# Mutating a nanobody against a secreted protein

The surface this nanobody covered on its target, a secreted protein, centred on a short, charged loop between strands. It offered exposed backbone for hydrogen bonding, with valines and arginines alongside. All structures and binding outcomes here were computed, not measured.

Target sequence: MTGEGCEPDVPGAGGFVVDARDGRVGRVTGRSGPNLRLRPPGGGPEWDCPPEAVRPASPGVVLRARVTEINREGQLPR

Starting nanobody: QVQLQESGGGLVQPGGSLRLSCAASGDFSSIDNVGWYRQAPGHQRELVAVKLSDGTTLYTESVKGRFTISRDNARKMVYLQMNSLKPEDTAVYYCNAIRFLSDYDPYDKDRYWGQGTQVTVSS

This is the structural model for those sequences.
């Protein structure tokens, strides 16, 4: 089951985590030096989060973040 | 509901020290994160220090080793000990608190801010 798609050099890549410093949720997209690089589900600039601030996103948080991503994609014109 | 009030700012020479205090009123025991932000004229407000509910402390790089955040739940106080102050530390310092209404839920949280206290480090 390993090797499906590209894996970045960061544990939990492609999943959601919470930046406990301020409560932002973000999808892990890679690393930036010692930090994880996170992408907001609603769009906008990525940001860096130190590993010490990273906390698991609960299933409810994951669901709401995915809904936000889907809604953003559905708003794009054709 | 939580209210925050800072004190302890002032004018200090480079190399000096200050201790900022933040008095909380209301339900401080429900607060998960406490922190300090600062804003210099013409700059965005930036995180200085944060203490998480599990005791983890994090600092912006420019203050590491010089500043220490602490929290006293019994007295409902948050402190920032600032040592070896530099002119670059000149700013209004704001106390910050966050309550997560469930397990770090970004969609269900409250943030509280103090009014700020001026710190001026001048040669």
């Amino acid at each position: 089951m390993t090797g499906e798609g590209c894996e970045p050099d960061v544990p939990g890549a492609g999943g959601f985590v919470v930046d406990a410093r301020d409560g932002r949720v973000g999808r892990v997209t890679g690393r930036s030096g010692p930090n994880l690089r996170l992408r907001p589900p609603g769009g906008g600039p990525e940001w860096d989060c130190p590993p010490e601030a990273v906390r698991p996103a609960s299933p409810g948080v994951v669901l709401r973040a995915r809904v936000t991503e889907i809604n953003r994609e559905g708003q794009l014109p054709r | 509901q939580v209210q925050l009030q800072e004190s302890g700012g002032g004018l200090v020479q480079p190399g000096g020290s200050l201790r900022l205090s933040c008095a909380a009123s209301g339900d401080f025991s429900s607060i998960d994160n406490v922190g300090w932000y600062r804003q210099a004229p013409g700059h965005q407000r930036e995180l200085v220090a944060v203490k998480l509910s599990d005791g983890t402390t994090l600092y912006t790089e420019s203050v590491k080793g010089r500043f220490t955040i602490s929290r006293d739940n019994a007295r409902k106080m948050v402190y920032l000990q600032m040592n070896s102050l530099k002119p670059e530390d000149t700013a209004v310092y704001y106390c910050n608190a966050i309550r997560f209404l469930s397990d770090y839920d970004p969609y269900d949280k409250d943030r509280y801010w103090g009014q700020g206290t001026q710190v001026t480090v001048s040669s």

Numbering runs sequentially along each chain and follows no antibody scheme. At the start, the binder's CDR1 and CDR2 loops met target Ala20 and Arg21, while CDR3 lay along target Asp22 to Val25 and reached the helical residues Val61 and Arg64.

1. The first variant had arginine in place of Lys109, a CDR3 residue that hydrogen-bonded to the backbone of target Asp22. It was predicted to engage the target more strongly than the starting design and became the baseline. Arg109 kept that bond. Binder Tyr104 gained a backbone hydrogen bond to target Arg64 and binder Pro106 met target Val18 and Gly23, while binder Asp105 lost its salt bridge to Arg64. Arginine's longer reach may have let CDR3 settle differently around the same anchor.

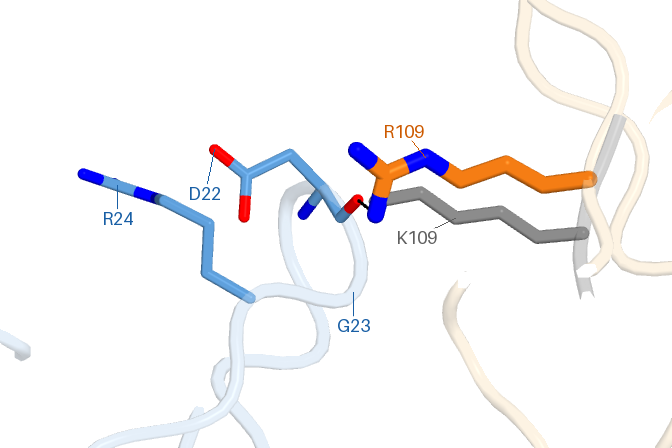
Arginine in place of Lys109 near target Asp22, Gly23 and Arg24, with the old side chain gray, the new one orange and target residues blue. Each close-up shows one of several predicted models, with close polar atoms joined by dashes; the discussion ignores those that don't recur across predictions.

2. This variant combined serine in place of Asn33 (CDR1) with aspartate in place of Phe100 (CDR3). Asn33 had hydrogen-bonded to the backbone of target Ala20 and Arg21, and Phe100 had rested against target Asp22 and Gly23. The modelled interaction suffered badly, and no reliable binding arrangement emerged. Serine may have been too short, and aspartate may have repelled Asp22, but their effects were not separated.

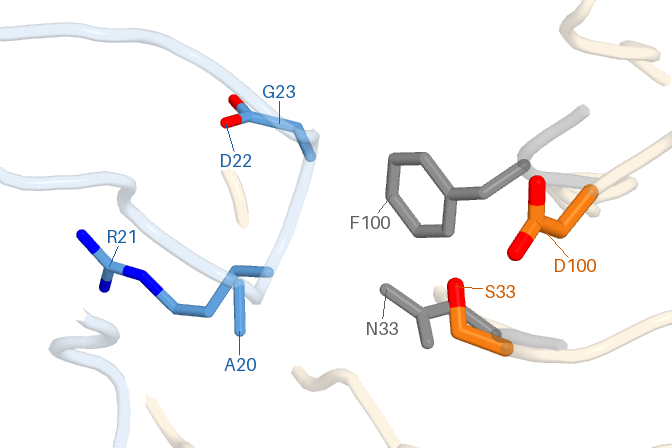
Serine in place of Asn33 and aspartate in place of Phe100, overlaid on the earlier pose beside target Ala20 to Gly23.

3. Proline went in place of Leu58, a CDR2 residue lying against target Arg21, Glu52 and Ala53. This made for a far worse predicted binder, which could not be placed on the target with confidence. Proline restricts the backbone and lacks an amide hydrogen, so it may have distorted this stretch of CDR2.

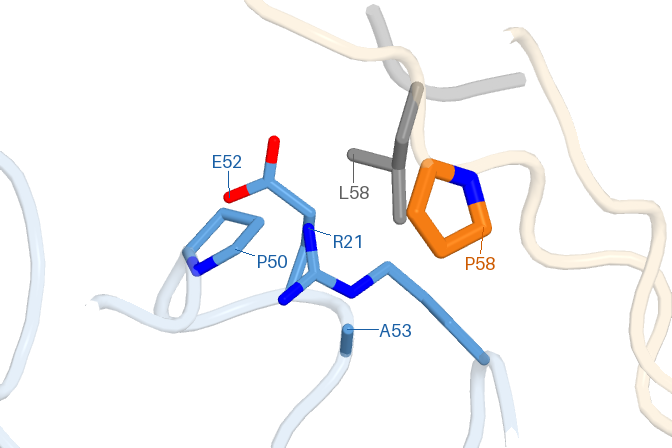
Proline in place of Leu58, with target Arg21, Pro50, Glu52 and Ala53.

4. Histidine in place of Asn33 changed the binder's partner for the backbone of target Ala20 and Arg21. The variant was predicted to engage the target far less strongly than the baseline. With no trustworthy complex to inspect, a plausible reading is that the bulkier ring could not reproduce asparagine's hydrogen-bonding geometry.

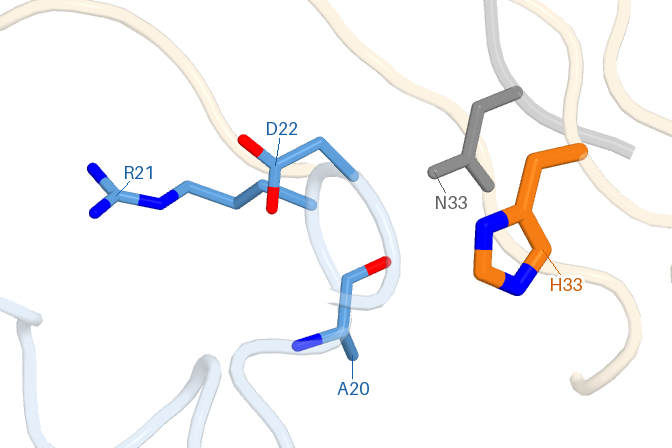
Histidine in place of Asn33, with target Ala20, Arg21 and Asp22.

5. Leucine in place of Phe100 altered the side chain covering target Asp22 and Gly23. The computed interaction suffered heavily, leaving the binder's placement uncertain. Hydrophobicity alone was apparently insufficient, perhaps because a flat ring fits over glycine's exposed backbone better than a branched chain does.

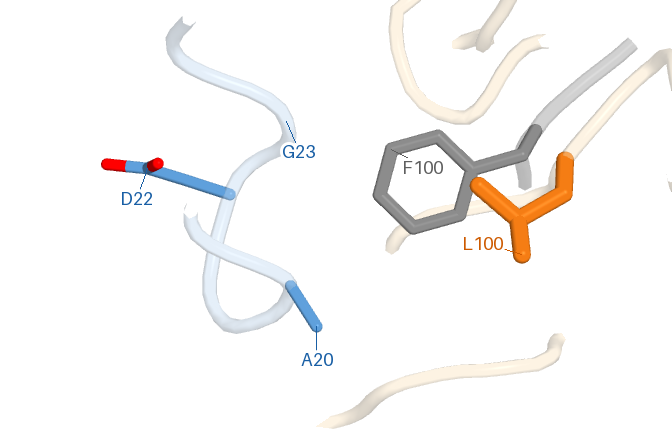
Leucine in place of Phe100, overlaid on the earlier pose beside target Ala20, Asp22 and Gly23.

6. Glutamate in place of Tyr107 came with tryptophan in place of Arg109. Tyr107 had touched target Arg24 and Val25 and hydrogen-bonded to the latter's backbone, while Arg109 had held the backbone of target Asp22. The pair made for a worse predicted binder. Glu107 formed a salt bridge with target Arg64, Trp109 leaned on target Val18 and Gly23, and binder Arg111 took over the Asp22 bond. However, binder Phe100 lost its packing and binder Asn33 its bond to target Arg21, which probably outweighed those gains.

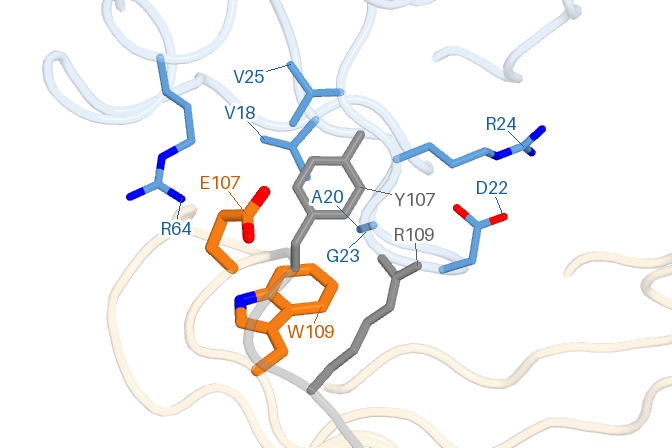
Glutamate in place of Tyr107 and tryptophan in place of Arg109, with target residues including Val18, Asp22, Val25 and Arg64.

7. Asparagine in place of Arg109 put a short, neutral side chain at the position bonded to the backbone of target Asp22. In the model, this variant engaged the target less strongly than the baseline. Asn109 made no lasting contact, although binder Arg111 again stepped in. Binder Tyr107 traded its target Arg24 contact and Val25 hydrogen bond for packing against target Arg64, which also exchanged its bond to binder Tyr104 for a salt bridge with binder Asp105. Asparagine probably lacked the reach and charge to hold CDR3 as before.

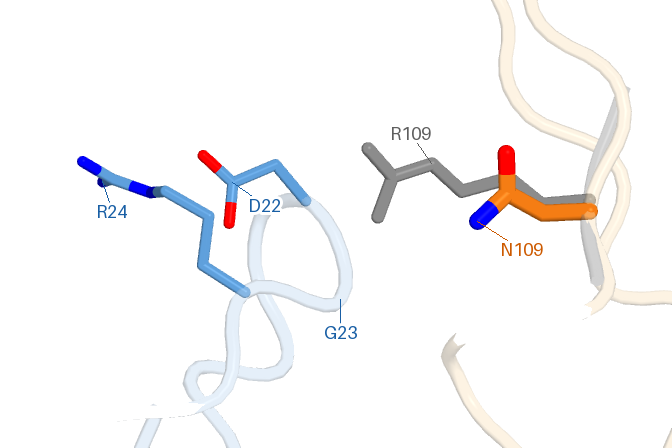
Asparagine in place of Arg109, with target Asp22, Gly23 and Arg24.

8. Isoleucine went in place of Leu58, against target Arg21, Glu52 and Ala53. The predicted interaction benefited, and Ile58 joined Arg109 in the baseline. Its partners were unchanged, so the contacts do not explain the gain. Branching nearer the backbone may have steadied CDR2 or tightened the fit.

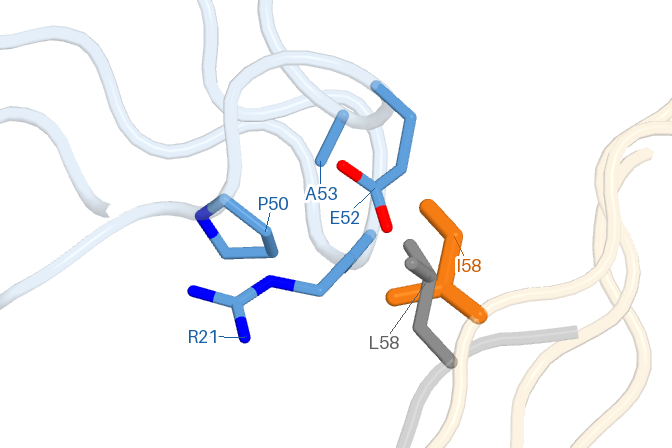
Isoleucine in place of Leu58, with target Arg21, Pro50, Glu52 and Ala53.

9. Tyrosine in place of Phe100 was paired with isoleucine in place of Pro106. The phenylalanine had covered target Asp22 and Gly23, and the proline target Val18, Gly23 and Val61. The result was a far worse predicted binder. Tyr100 kept the packing and added hydrogen bonds to the backbone of target Ala20 and Gly23, while Ile106 bonded to Gly23 backbone to backbone. The proline's packing disappeared, as did binder Tyr104's bond to target Arg64 and binder Tyr107's contact with target Arg24. The new bonds may not have repaid those losses and the cost of burying a hydroxyl.

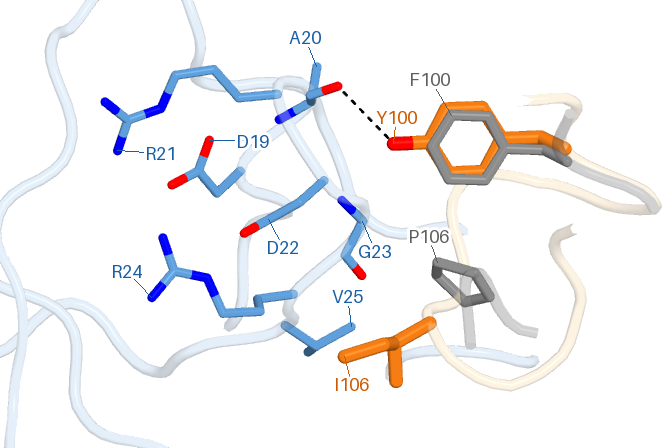
Tyrosine in place of Phe100 and isoleucine in place of Pro106, with target Asp19 to Val25.

10. Tryptophan went in place of Tyr104, a CDR3 residue whose backbone hydrogen-bonded to target Arg64. The variant was computed to engage the target less strongly than the baseline. Trp104 bonded through its backbone to target Ser58 instead, and binder Tyr107 lost its target Arg24 contact and Val25 hydrogen bond. The larger ring likely shifted the loop.

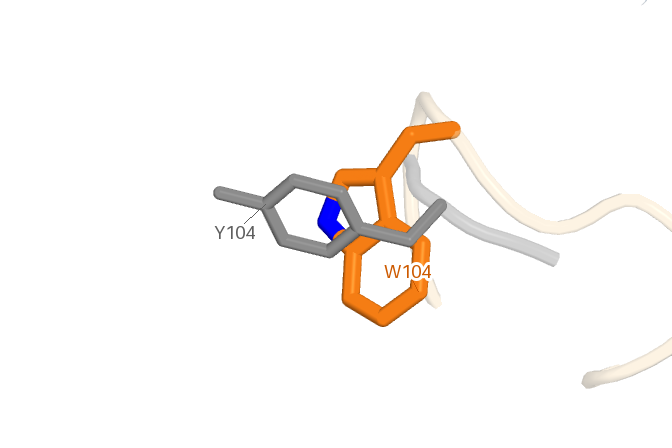
Tryptophan in place of Tyr104, with the old binder overlaid on the new pose and no target residue near enough to draw.

11. Tyrosine in place of Phe100, over target Asp22 and Gly23, now came with arginine in place of Tyr107, which had contacted target Arg24 and Val25. The modelled interaction suffered greatly. Tyr100 again bonded to the target backbone, while Arg107 touched Val25 but sat close to target Arg64. Repulsion between these arginines was a plausible cause, although both Tyr100 variants fared poorly, so the hydroxyl may have contributed.

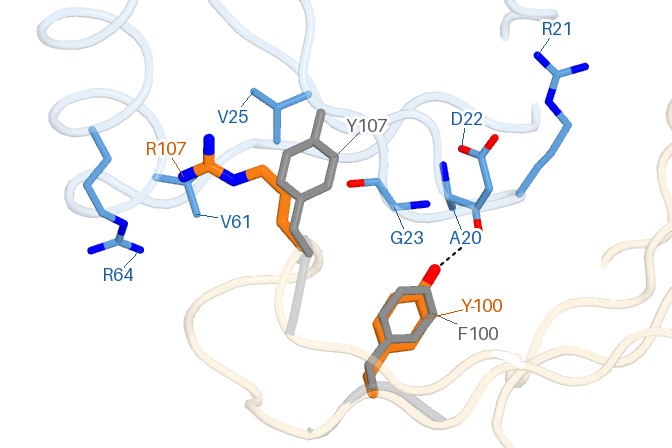
Tyrosine in place of Phe100 and arginine in place of Tyr107, with target residues including Ala20, Gly23, Val25 and Arg64.

12. This variant had tyrosine in place of Ile98 and methionine in place of Tyr107, both in CDR3. Ile98 had rested on target Asp22, and Tyr107 on target Arg24 and Val25. Together they made for a much worse predicted binder. Tyr98 still touched Asp22, and Met107 lay against target Gly23 and Arg24 without the hydrogen bond to Val25. That loss or crowding by Tyr98 could have been responsible.

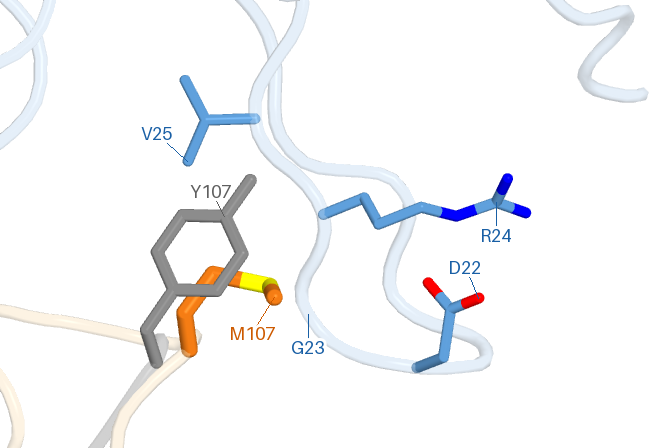
Methionine in place of Tyr107, with target Asp22 to Val25.

13. Proline in place of Leu101 accompanied aspartate in place of Pro106. Leu101, in CDR3, had no consistent target contact, whereas Pro106 touched target Val18, Gly23 and Val61. The variant was predicted to engage the target more strongly, and both mutations entered the baseline. Asp106 lay against target Gly23 and Arg24 and formed a backbone-to-backbone hydrogen bond with Gly23. Binder Tyr104 left target Arg64 for Val18, Ala20 and Arg55, while binder Tyr107 gave up its Arg24 contact and its bond to target Val25. Pro101 had no steady contact either but may have shaped the loop, and aspartate may have suited the nearby target arginines. Neither was tested alone.

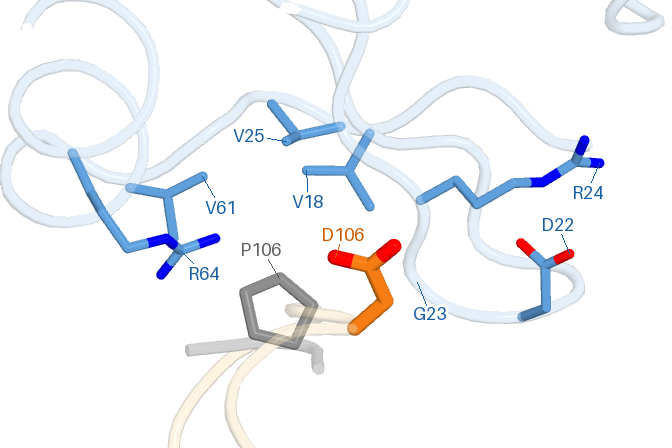
Aspartate in place of Pro106, with target residues including Val18, Gly23, Arg24 and Val61.

14. Phenylalanine went in place of Tyr107, by then resting on target Arg64, and glutamate in place of Arg109, still bonded to the backbone of target Asp22. The computed interaction suffered. Phe107 kept its contact, but Glu109 only grazed Asp22. Although binder Arg111 picked up the bond, binder Asp106 lost its hold on target Gly23 and Arg24. Repulsion between Glu109 and Asp22 seemed the likelier cause, though it was not isolated.

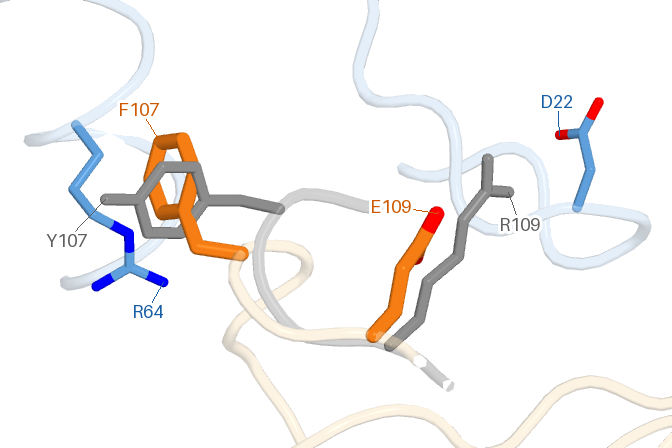
Phenylalanine in place of Tyr107 and glutamate in place of Arg109, with target Asp22 and Arg64.

15. Isoleucine went in place of Leu52, a CDR2 residue touching target Ala20. This made for an essentially unchanged predicted binder, and the baseline kept leucine. Ile52 still met Ala20, binder Lys64 gained a salt bridge with target Glu52, and binder Tyr104 lost contact with target Arg55. Either isomer seemed able to cover the small alanine.

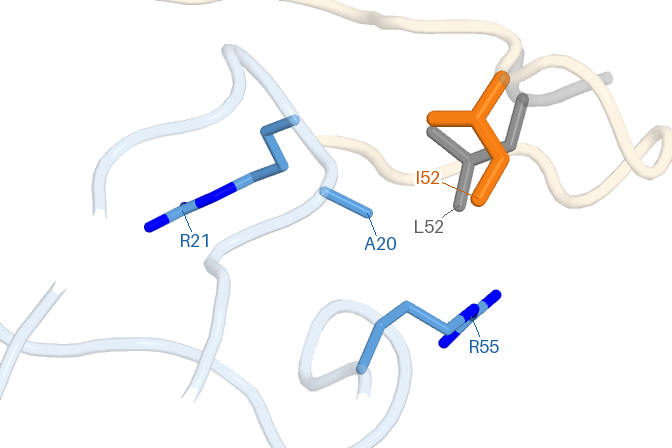
Isoleucine in place of Leu52, with target Ala20, Arg21 and Arg55.

16. Glutamine in place of Tyr104 came with leucine in place of Asp106. The tyrosine had covered target Val18, Ala20 and Arg55, and the aspartate had held target Gly23 and Arg24. The variant was predicted to engage the target less strongly than the baseline. Gln104 merely brushed target Ser58, Val61 and Arg64. Leu106 reached target Val18 and Val61 but lacked the Gly23 bond, and binder Asp105 lost contact with Val61. Leucine's packing probably could not replace both the ring and the backbone pairing.

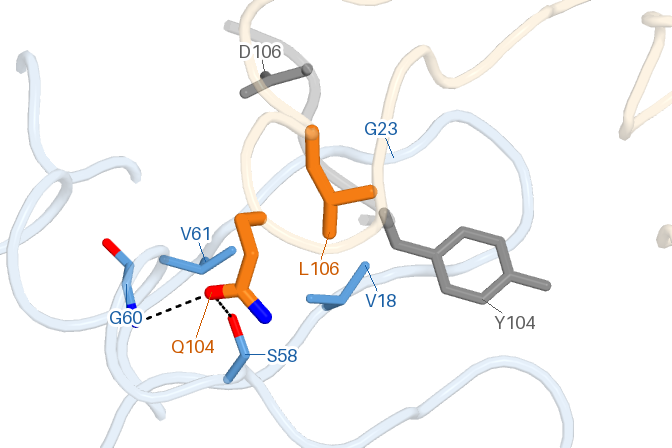
Glutamine in place of Tyr104 and leucine in place of Asp106, with the old binder overlaid on the new pose near target Val18, Gly23, Ser58 and Val61.

The best design overall was variant 13, carrying Ile58, Pro101, Asp106 and Arg109. It was predicted to bind far better than the starting nanobody, with a confidently modelled interface.

Final sequence: QVQLQESGGGLVQPGGSLRLSCAASGDFSSIDNVGWYRQAPGHQRELVAVKLSDGTTIYTESVKGRFTISRDNARKMVYLQMNSLKPEDTAVYYCNAIRFPSDYDDYDRDRYWGQGTQVTVSS

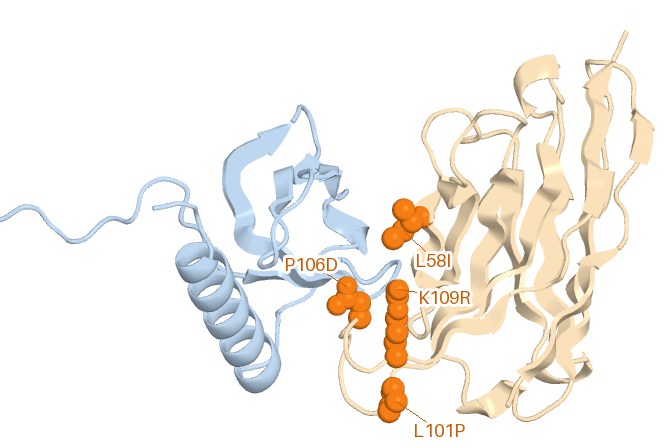
The final complex, with the target pale blue, the binder pale orange and side chains that differ from the start as orange spheres.

The predictions favored a binder that gripped the target's backbone from Ala20 to Gly23. On the binder, that meant a compact amide at 33, a phenyl ring at 100 and a long, positive side chain at 109, preferably arginine. Aspartate at 106 was favored together with proline at 101, a pairing that came with Tyr104 lying across target Val18, Ala20 and Arg55. Branched hydrophobic residues suited CDR2, with isoleucine preferred at 58 and either isomer acceptable at 52. Binder Asp54 and Asp105 paired with target Arg55 and Arg64 in the final model, though neither was varied.

The predictions disfavored histidine at binder position 33, proline at 58, leucine at 100, tryptophan at 104 and a neutral or acidic residue at 109, where only asparagine was tested alone. Tyrosine at 98 or 100 and every replacement of Tyr107 also fared poorly, but only paired mutations tested them. An added hydrogen bond or salt bridge did not by itself signal a better predicted binder, because contacts elsewhere in CDR3 often shifted with it.